Recognition of a Lacticaseibacillus minor capsid protein by a nanobody

A tryptophan carried on a loop was the landmark of this site on a minor capsid protein from Lacticaseibacillus. The site also took in strands bearing a mixture of hydrophobic and charged side chains, and a stretch near the amino terminus.

The target sequence was: MAKDVRPIPMRALVDSIEVIEHQSATSTDNLGEPVRHRFERVLVQPVDKRQVTGGAGDSAQLQHIGNTLVFIDAINSVNVDGYSVKLGDKVEYGGVTRQVIQIDALKAWLPTPHHWEVWLQ

The starting nanobody, of 118 residues, was: QVQLVESGGGLVQPGGSLRLSCAASGFTIRDYAMIWVRQAPGKGPEWIAYINKYGNETRDDSTKGRFTISRDNAKNTLYLQMTSLKPEDTALYYCIRLDEMAGELEYRGPGTQVTVSS

A model of the two together, with the target as the first chain:
């Protein structure tokens, strides 16, 4: 049995979101409501669009194009129906719906992700 | 090749401050998510501070007011500024690199011991 770095602490995972599955079919091909997936115990953070502070010589002036970051922990977050968030999905939080524009899976000691960082705009 | 070396630990009295360093070599620290973890005897590693490659930190309220993660890209070094230290902060502290693709390699240093005792 291999151990990984401990999960994001439960006290940080205070938010819930609804992920609205992106469908390539038009609304006429899908007459029902969009499929919605609930995630609990996530962390939703507003993001300053200013770039990561760089060091001397290699100033990676990365500009975030999203305004919201969601942390989903592999152990402590609750993925109610097992759905994996995909690019193009939408996320509803606080009455606002945003589009998923980037998903980073972060790994520590094990090949499976420790947590995901989902960028929204 | 990839190496992480922690330093700055030691014996400090309650209420004191320490700045831990994690010197990185074999990779550029700005390009990766980094985490400070501590391990007290009989416990698993505990997440205490995190910064992703874009500079976003988790907003955890229990240590955030006392512990601040930062990095100096010119020195390729990660820091943990610790203030208002308490005996329960006594642990082996070490830094870990997280990766999007290469989760099969363990990238951590040997750690630096912090002991808070009167």

Every structure and binding outcome described here was predicted by computation, not measured. Residues are numbered sequentially along each chain, not by an antibody scheme.

At the start, the target's tryptophan, W109, lay against binder I96, E106 and R108, in and beside CDR3. The binder's CDR2 covered the strands, with Y50 and N52 hydrogen-bonded to target E117, while framework D60 formed a salt bridge with target R11. Each variant was made from, and ranked against, the best design so far, called the parent.

The first variant combined E57->T, T58->L and A102->G, which pushed predicted binding sharply upward. In CDR2, threonine 58 had rested on target L43 alone, whereas leucine also reached target I8 and F71, plausibly filling a hydrophobic patch. Binder position 57 kept its backbone hydrogen bond to target Q45, and G102 in CDR3 merely grazed target K107. The individual contributions were not separated, and all three replacements passed into the new parent.

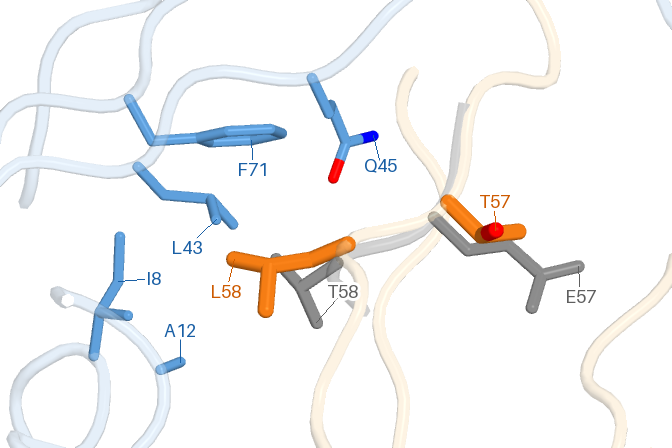
T58->L and E57->T, with old side chains in gray, new ones in orange, and target I8, A12, L43, Q45 and F71 in blue. Dashes in these pictures mark polar contacts in a single prediction; the text follows the consensus of the predictions, so the two can differ.

The model indicated that D99->L with E106->V weakened the interface. Both CDR3 positions added contacts, leucine with target K107 and valine with target A108, but neighbouring binder L98 came off target L106. The added packing apparently did not repay that loss or the removal of two acidic groups, and the parent was kept.

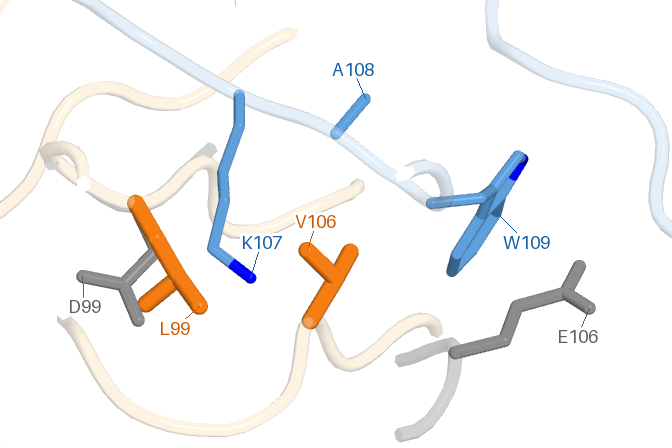
D99->L and E106->V beside target K107, A108 and W109.

When T57->E was made, predicted recognition of the target improved. Either side chain allowed the backbone bond from CDR2 to target Q45, and the only new contact was binder D60 settling against target R11, so the contacts explained little. This variant became the parent. Its restored glutamate suggested that the earlier gain had come from binder L58, G102 or both.

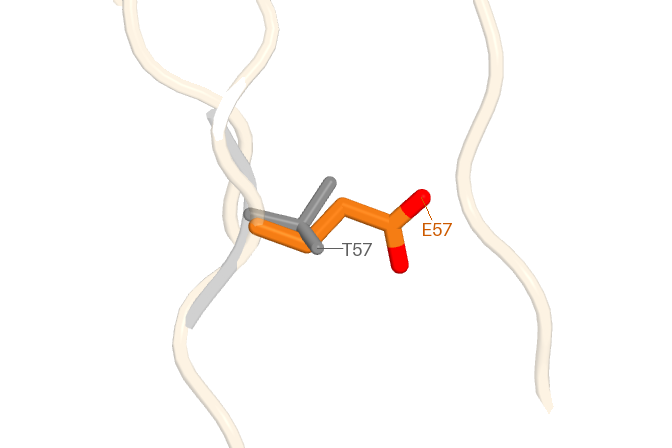
T57->E, with no target residue near enough to be drawn.

In modelled binding, the variant with I29->F and L105->Y was improved. Position 29 in CDR1 had no lasting target contact before or after, while the new CDR3 tyrosine brushed target A108 and W109, which leucine had not steadily reached. Binder L98 also gained target H114, and binder Y107 formed a backbone hydrogen bond to target W109. The benefit may therefore have been indirect, through better seating of CDR3. Both replacements were carried forward.

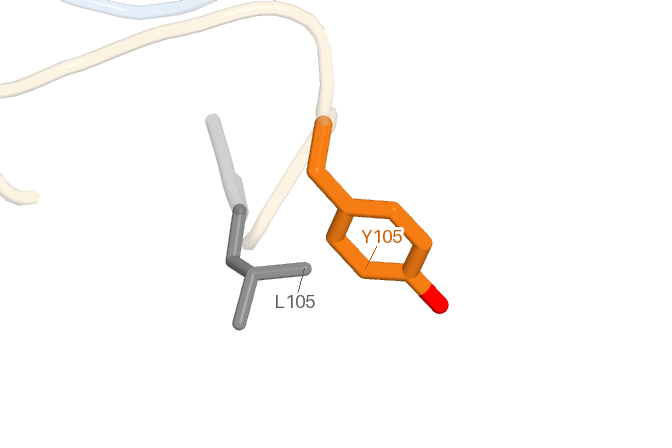
L105->Y, with no target residue within drawing distance.

Together, I35->D and Y50->F drove predicted binding steeply downward, and no reliable complex emerged. Binder Y50 had hydrogen-bonded to target H115 and E117, and phenylalanine lacks its hydroxyl. In CDR1, aspartate put a charge where isoleucine had lightly touched target V5. Either change could have been responsible.

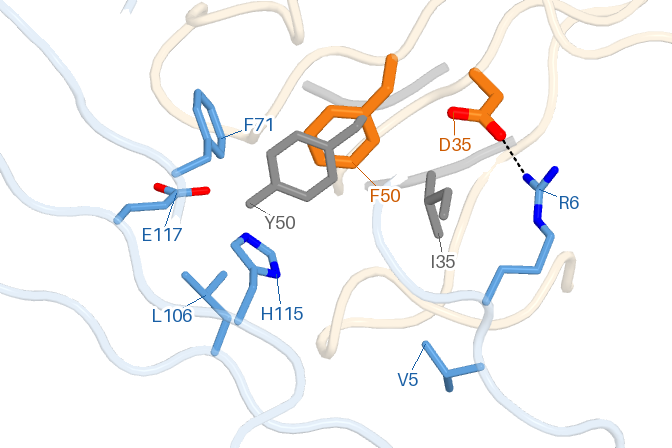
Y50->F and I35->D among target V5, F71, H115 and E117.

According to the model, L98->A greatly weakened the interface, to the point that the nanobody could not be placed with confidence. This CDR3 leucine had nestled among target L106, K107, A108 and H114. Alanine's lone methyl group presumably left that space unfilled.

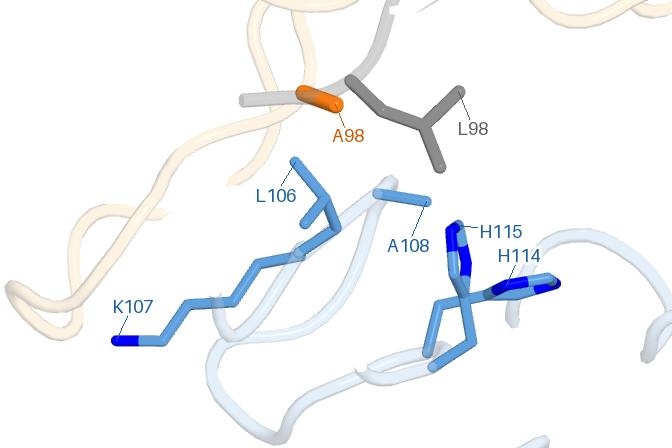
L98->A with target L106, K107, A108, H114 and H115.

With L98->T, computed recognition deteriorated severely. A complex was still predicted, but threonine only skimmed target L106, K107 and A108, and framework P45 and W47 lost packing against target R6, P7 and I8. Like alanine, threonine seemed too short to stand in for leucine.

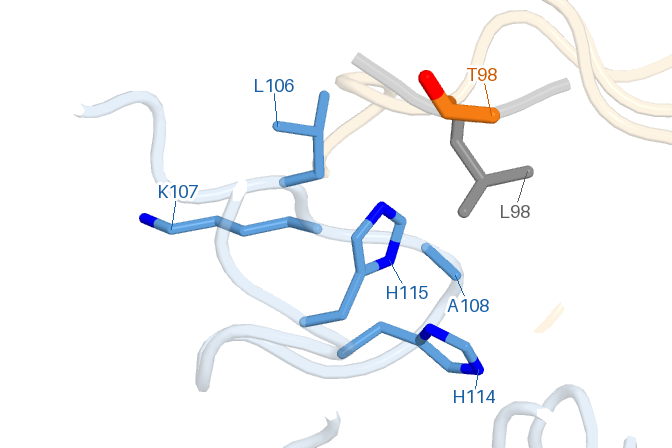
L98->T facing target L106, K107, A108, H114 and H115.

The variant carrying N52->I and K53->Y was heavily impaired in predicted binding and had no dependable bound arrangement. Isoleucine could not supply the hydrogen bond from binder N52 to target E117. Binder K53 had paired backbone to backbone with target G57, a contact that a bulky ring may have disturbed.

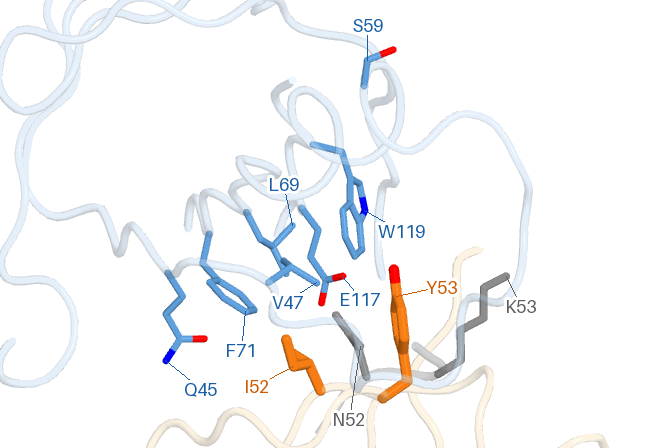
N52->I and K53->Y near target Q45, V47, L69, F71, E117 and W119.

The combination of Y54->M, L98->D and G103->Y sent expected binding far lower, leaving no trustworthy structure. Binder Y54 had lain against target I65 and W119 and hydrogen-bonded to target Q102, while binder G103 had shared a backbone hydrogen bond with target L110. Both sites were altered just as a charge entered the nonpolar seat of binder L98, so no single cause could be assigned.

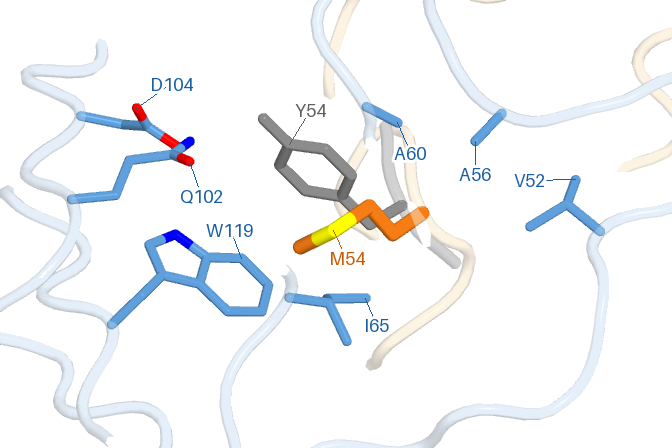
Y54->M, laid onto the parent's pose, with target V52, I65, Q102 and W119.

The calculations showed G103->R weakening the interface markedly. The backbone bond from CDR3 to target L110 vanished, and arginine made only glancing contact with target A108. Glycine fits tight spaces and adopts backbone angles that other residues resist, and the loop probably relied on one of these properties.

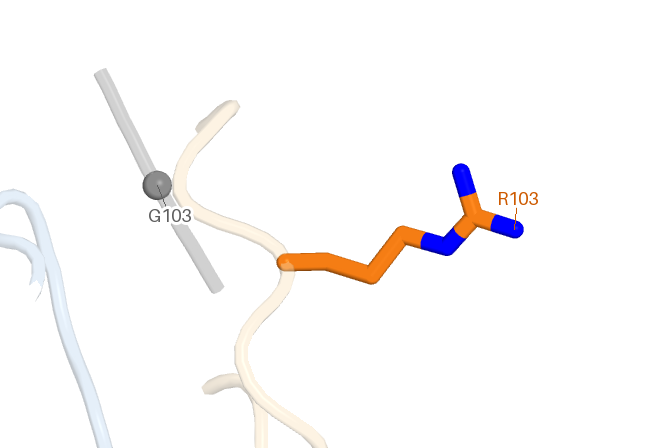
G103->R, with the parent laid onto the new pose and no target residue close enough to draw.

Once G102->S, G103->A and E106->Y were introduced, predicted recognition deteriorated greatly. Serine still grazed target K107, and tyrosine lay on target W109 as glutamate had. However, alanine lacked glycine's bond to target L110, and binder L98, E100 and Y107 lost contacts with target H114, D104 and W109, respectively. Even a methyl group at binder position 103 may have unsettled CDR3, although it was not tested alone.

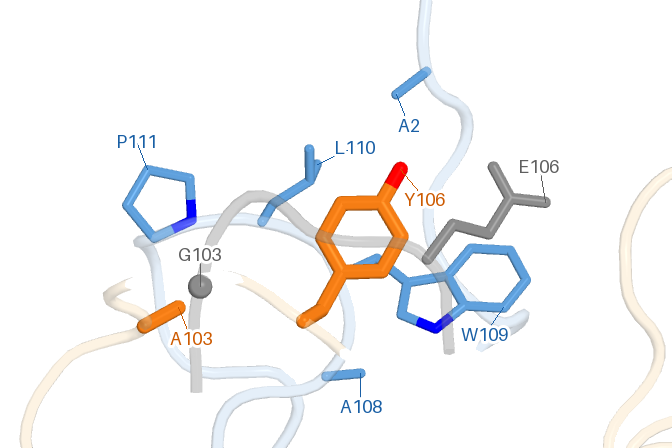
G103->A and E106->Y alongside target A108, W109, L110 and P111.

In computed binding, the variant with N52->M, R59->F and G103->M was badly impaired, and its placement was uncertain. Binder R59 had lain along target L43 and Q45, with hydrogen bonds to target V44 and Q45. The other two positions had bonded to target E117 and L110, so hydrophobic side chains had arrived at three sites of polar recognition at once.

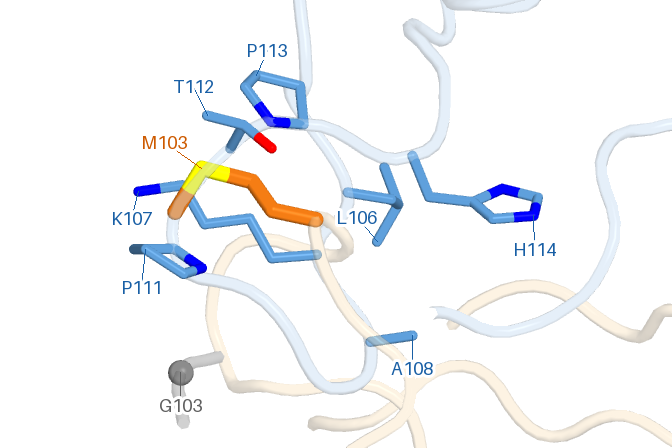
G103->M, superimposed on the parent's pose, near target K107, A108, P111 and H114.

The set G55->N, R59->F and E104->L pushed predicted binding a long way down. None of the new residues held a steady contact. Light touches by binder G55 on target D48 and V52, and by binder E104 on target W109, disappeared along with the arginine's interactions, and binder Y50 lost its bond to target H115. The arginine had the most to lose, but its share of the decline was not isolated.

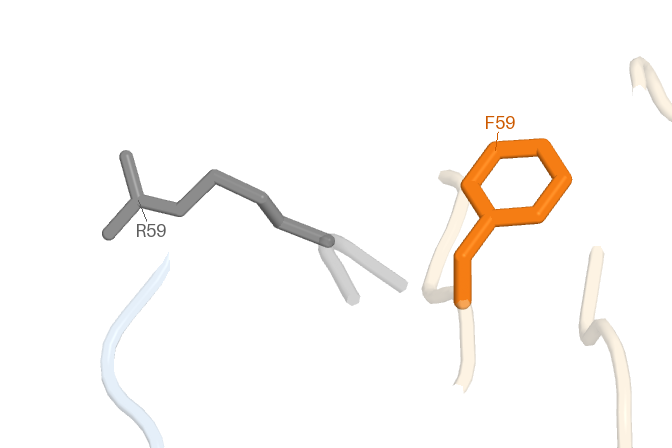
R59->F, with the parent superimposed on the new pose and no target residue in drawing range.

In the model, E100->L with Y107->F weakened the interface substantially. Leucine removed a like-charge pairing between CDR3 and target D104 and added contact with target L106. Yet binder position 107 lost its backbone bond to target W109, and binder W47 and N56 lost contacts with target H114 and D48. Because the bond at 107 came from the backbone, a shift of the loop seemed a likelier cause than simple loss of a hydroxyl partner.

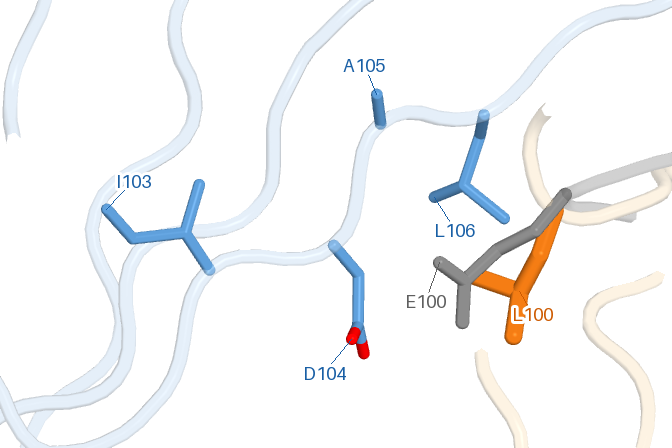
E100->L opposite target I103, D104, A105 and L106.

When L58->F and G103->R were made, expected recognition fell off sharply, with no credible complex. The arginine had already been very damaging alone. Whether phenylalanine also overfilled the patch formed by target I8, L43 and F71 remained open.

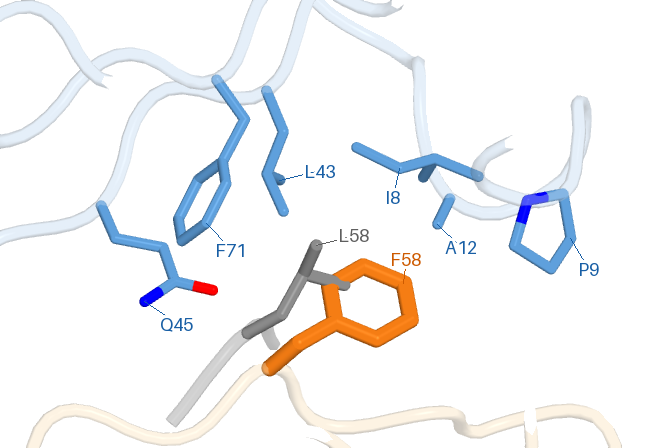
L58->F amid target I8, P9, A12, L43, Q45 and F71.

The variant with K53->H and L98->H was severely impaired in modelled binding and yielded no reliable structure. Histidine, flat and polar, probably suited the space beside target L106 and H114 less well than leucine did. Disturbance of the backbone bond between binder K53 and target G57 may have added to the loss.

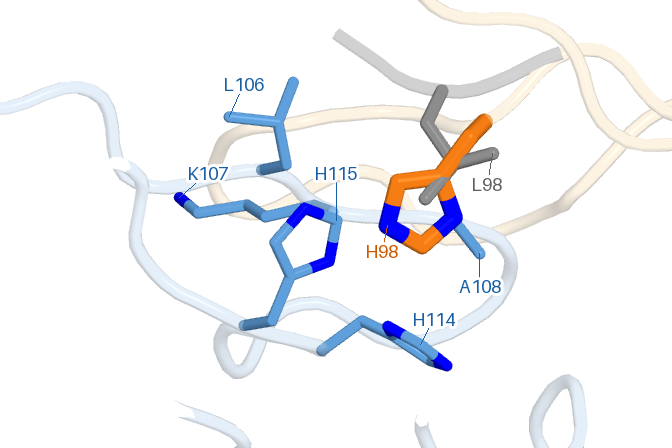
L98->H, placed on the parent's pose, with target L106, K107, A108, H114 and H115.

Pairing N52->S with E100->V moved predicted binding far downward, and the bound position could not be established. Serine can form hydrogen bonds but may have been too short to reach target E117 as asparagine had. Valine removed the charge next to target D104, with no separable effect.

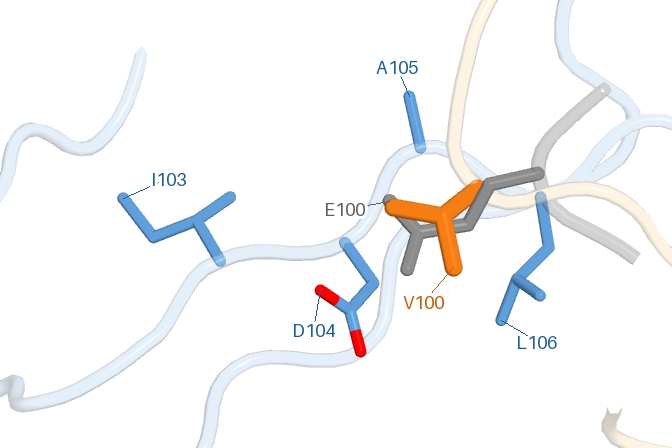
E100->V beside target I103, D104, A105 and L106.

The model found that Y54->G, G55->A and L58->H greatly weakened the interface, giving no convincing complex. These CDR2 replacements took the aromatic ring from target I65 and W119, added a methyl near target D48 and V52, and offered a polar ring to target I8, L43 and F71. Loss of hydrophobic packing was a reasonable explanation.

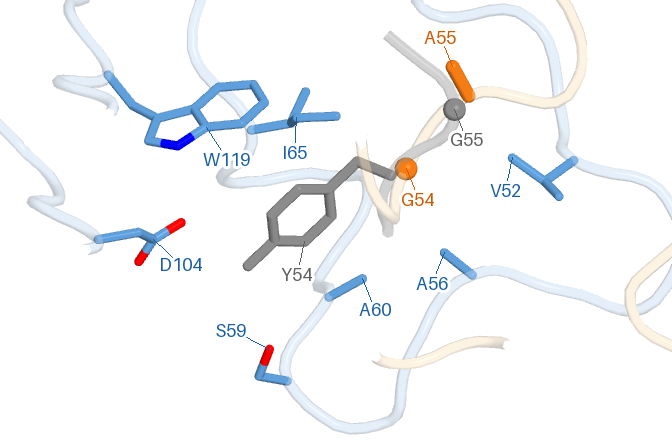
Y54->G and G55->A, overlaid on the parent's pose, with target V52, A56, I65 and W119.

With K53->A and E100->R, predicted recognition deteriorated. Arginine turned the like-charge pairing with target D104 into a salt bridge, but binder position 53 lost its backbone bond to target G57, as did binder Y107 to target W109. The favorable charge pair apparently did not make up for these losses, and the parent stayed.

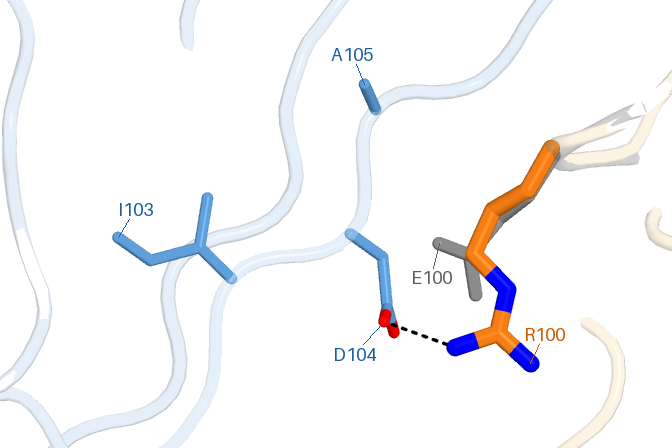
E100->R next to target I103, D104 and A105.

The best design of the series was therefore the fourth variant, which differed from the start by I29->F, T58->L, A102->G and L105->Y. It ranked far above the starting nanobody, and its interface was predicted with confidence.

Its sequence was: QVQLVESGGGLVQPGGSLRLSCAASGFTFRDYAMIWVRQAPGKGPEWIAYINKYGNELRDDSTKGRFTISRDNAKNTLYLQMTSLKPEDTALYYCIRLDEMGGEYEYRGPGTQVTVSS

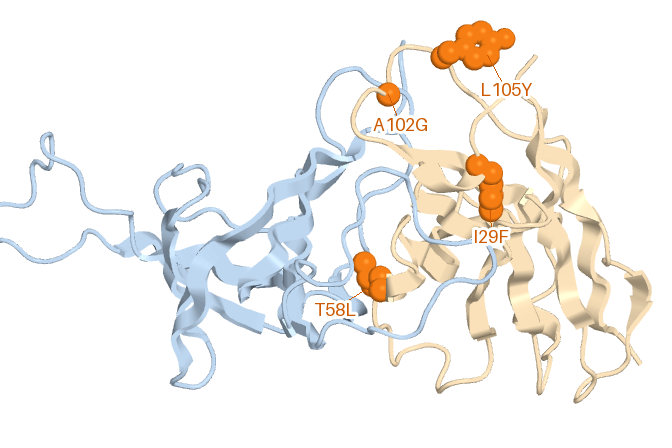
The whole final complex, with the target in pale blue, the binder in pale orange and the side chains that differ from the start as orange spheres.

Against this target, the predictions favored two binder leucines: L58 on target I8, L43 and F71, and L98 against target L106 to A108 and H114. They also favored glycine at binder 103, with its backbone bonded to target L110, and glutamate over threonine at binder 57. Single replacements supported the preferences at 57, 98 and 103, whereas binder F29, L58, G102 and Y105 were favored only in combination.

The preferred designs also kept hydrogen-bonding side chains at binder Y50 and N52 for target E117, an aromatic ring at binder Y54 for target W119, and binder R59 along target L43 to Q45, although all were varied only in groups. Binder I96, E106 and R108 continued to surround target W109, and binder D60 to pair with target R11. The predictions argued against short or polar residues at binder 98, against a side chain at binder 103, and against gaining a hydrophobic contact or salt bridge at the expense of existing packing and backbone hydrogen bonds.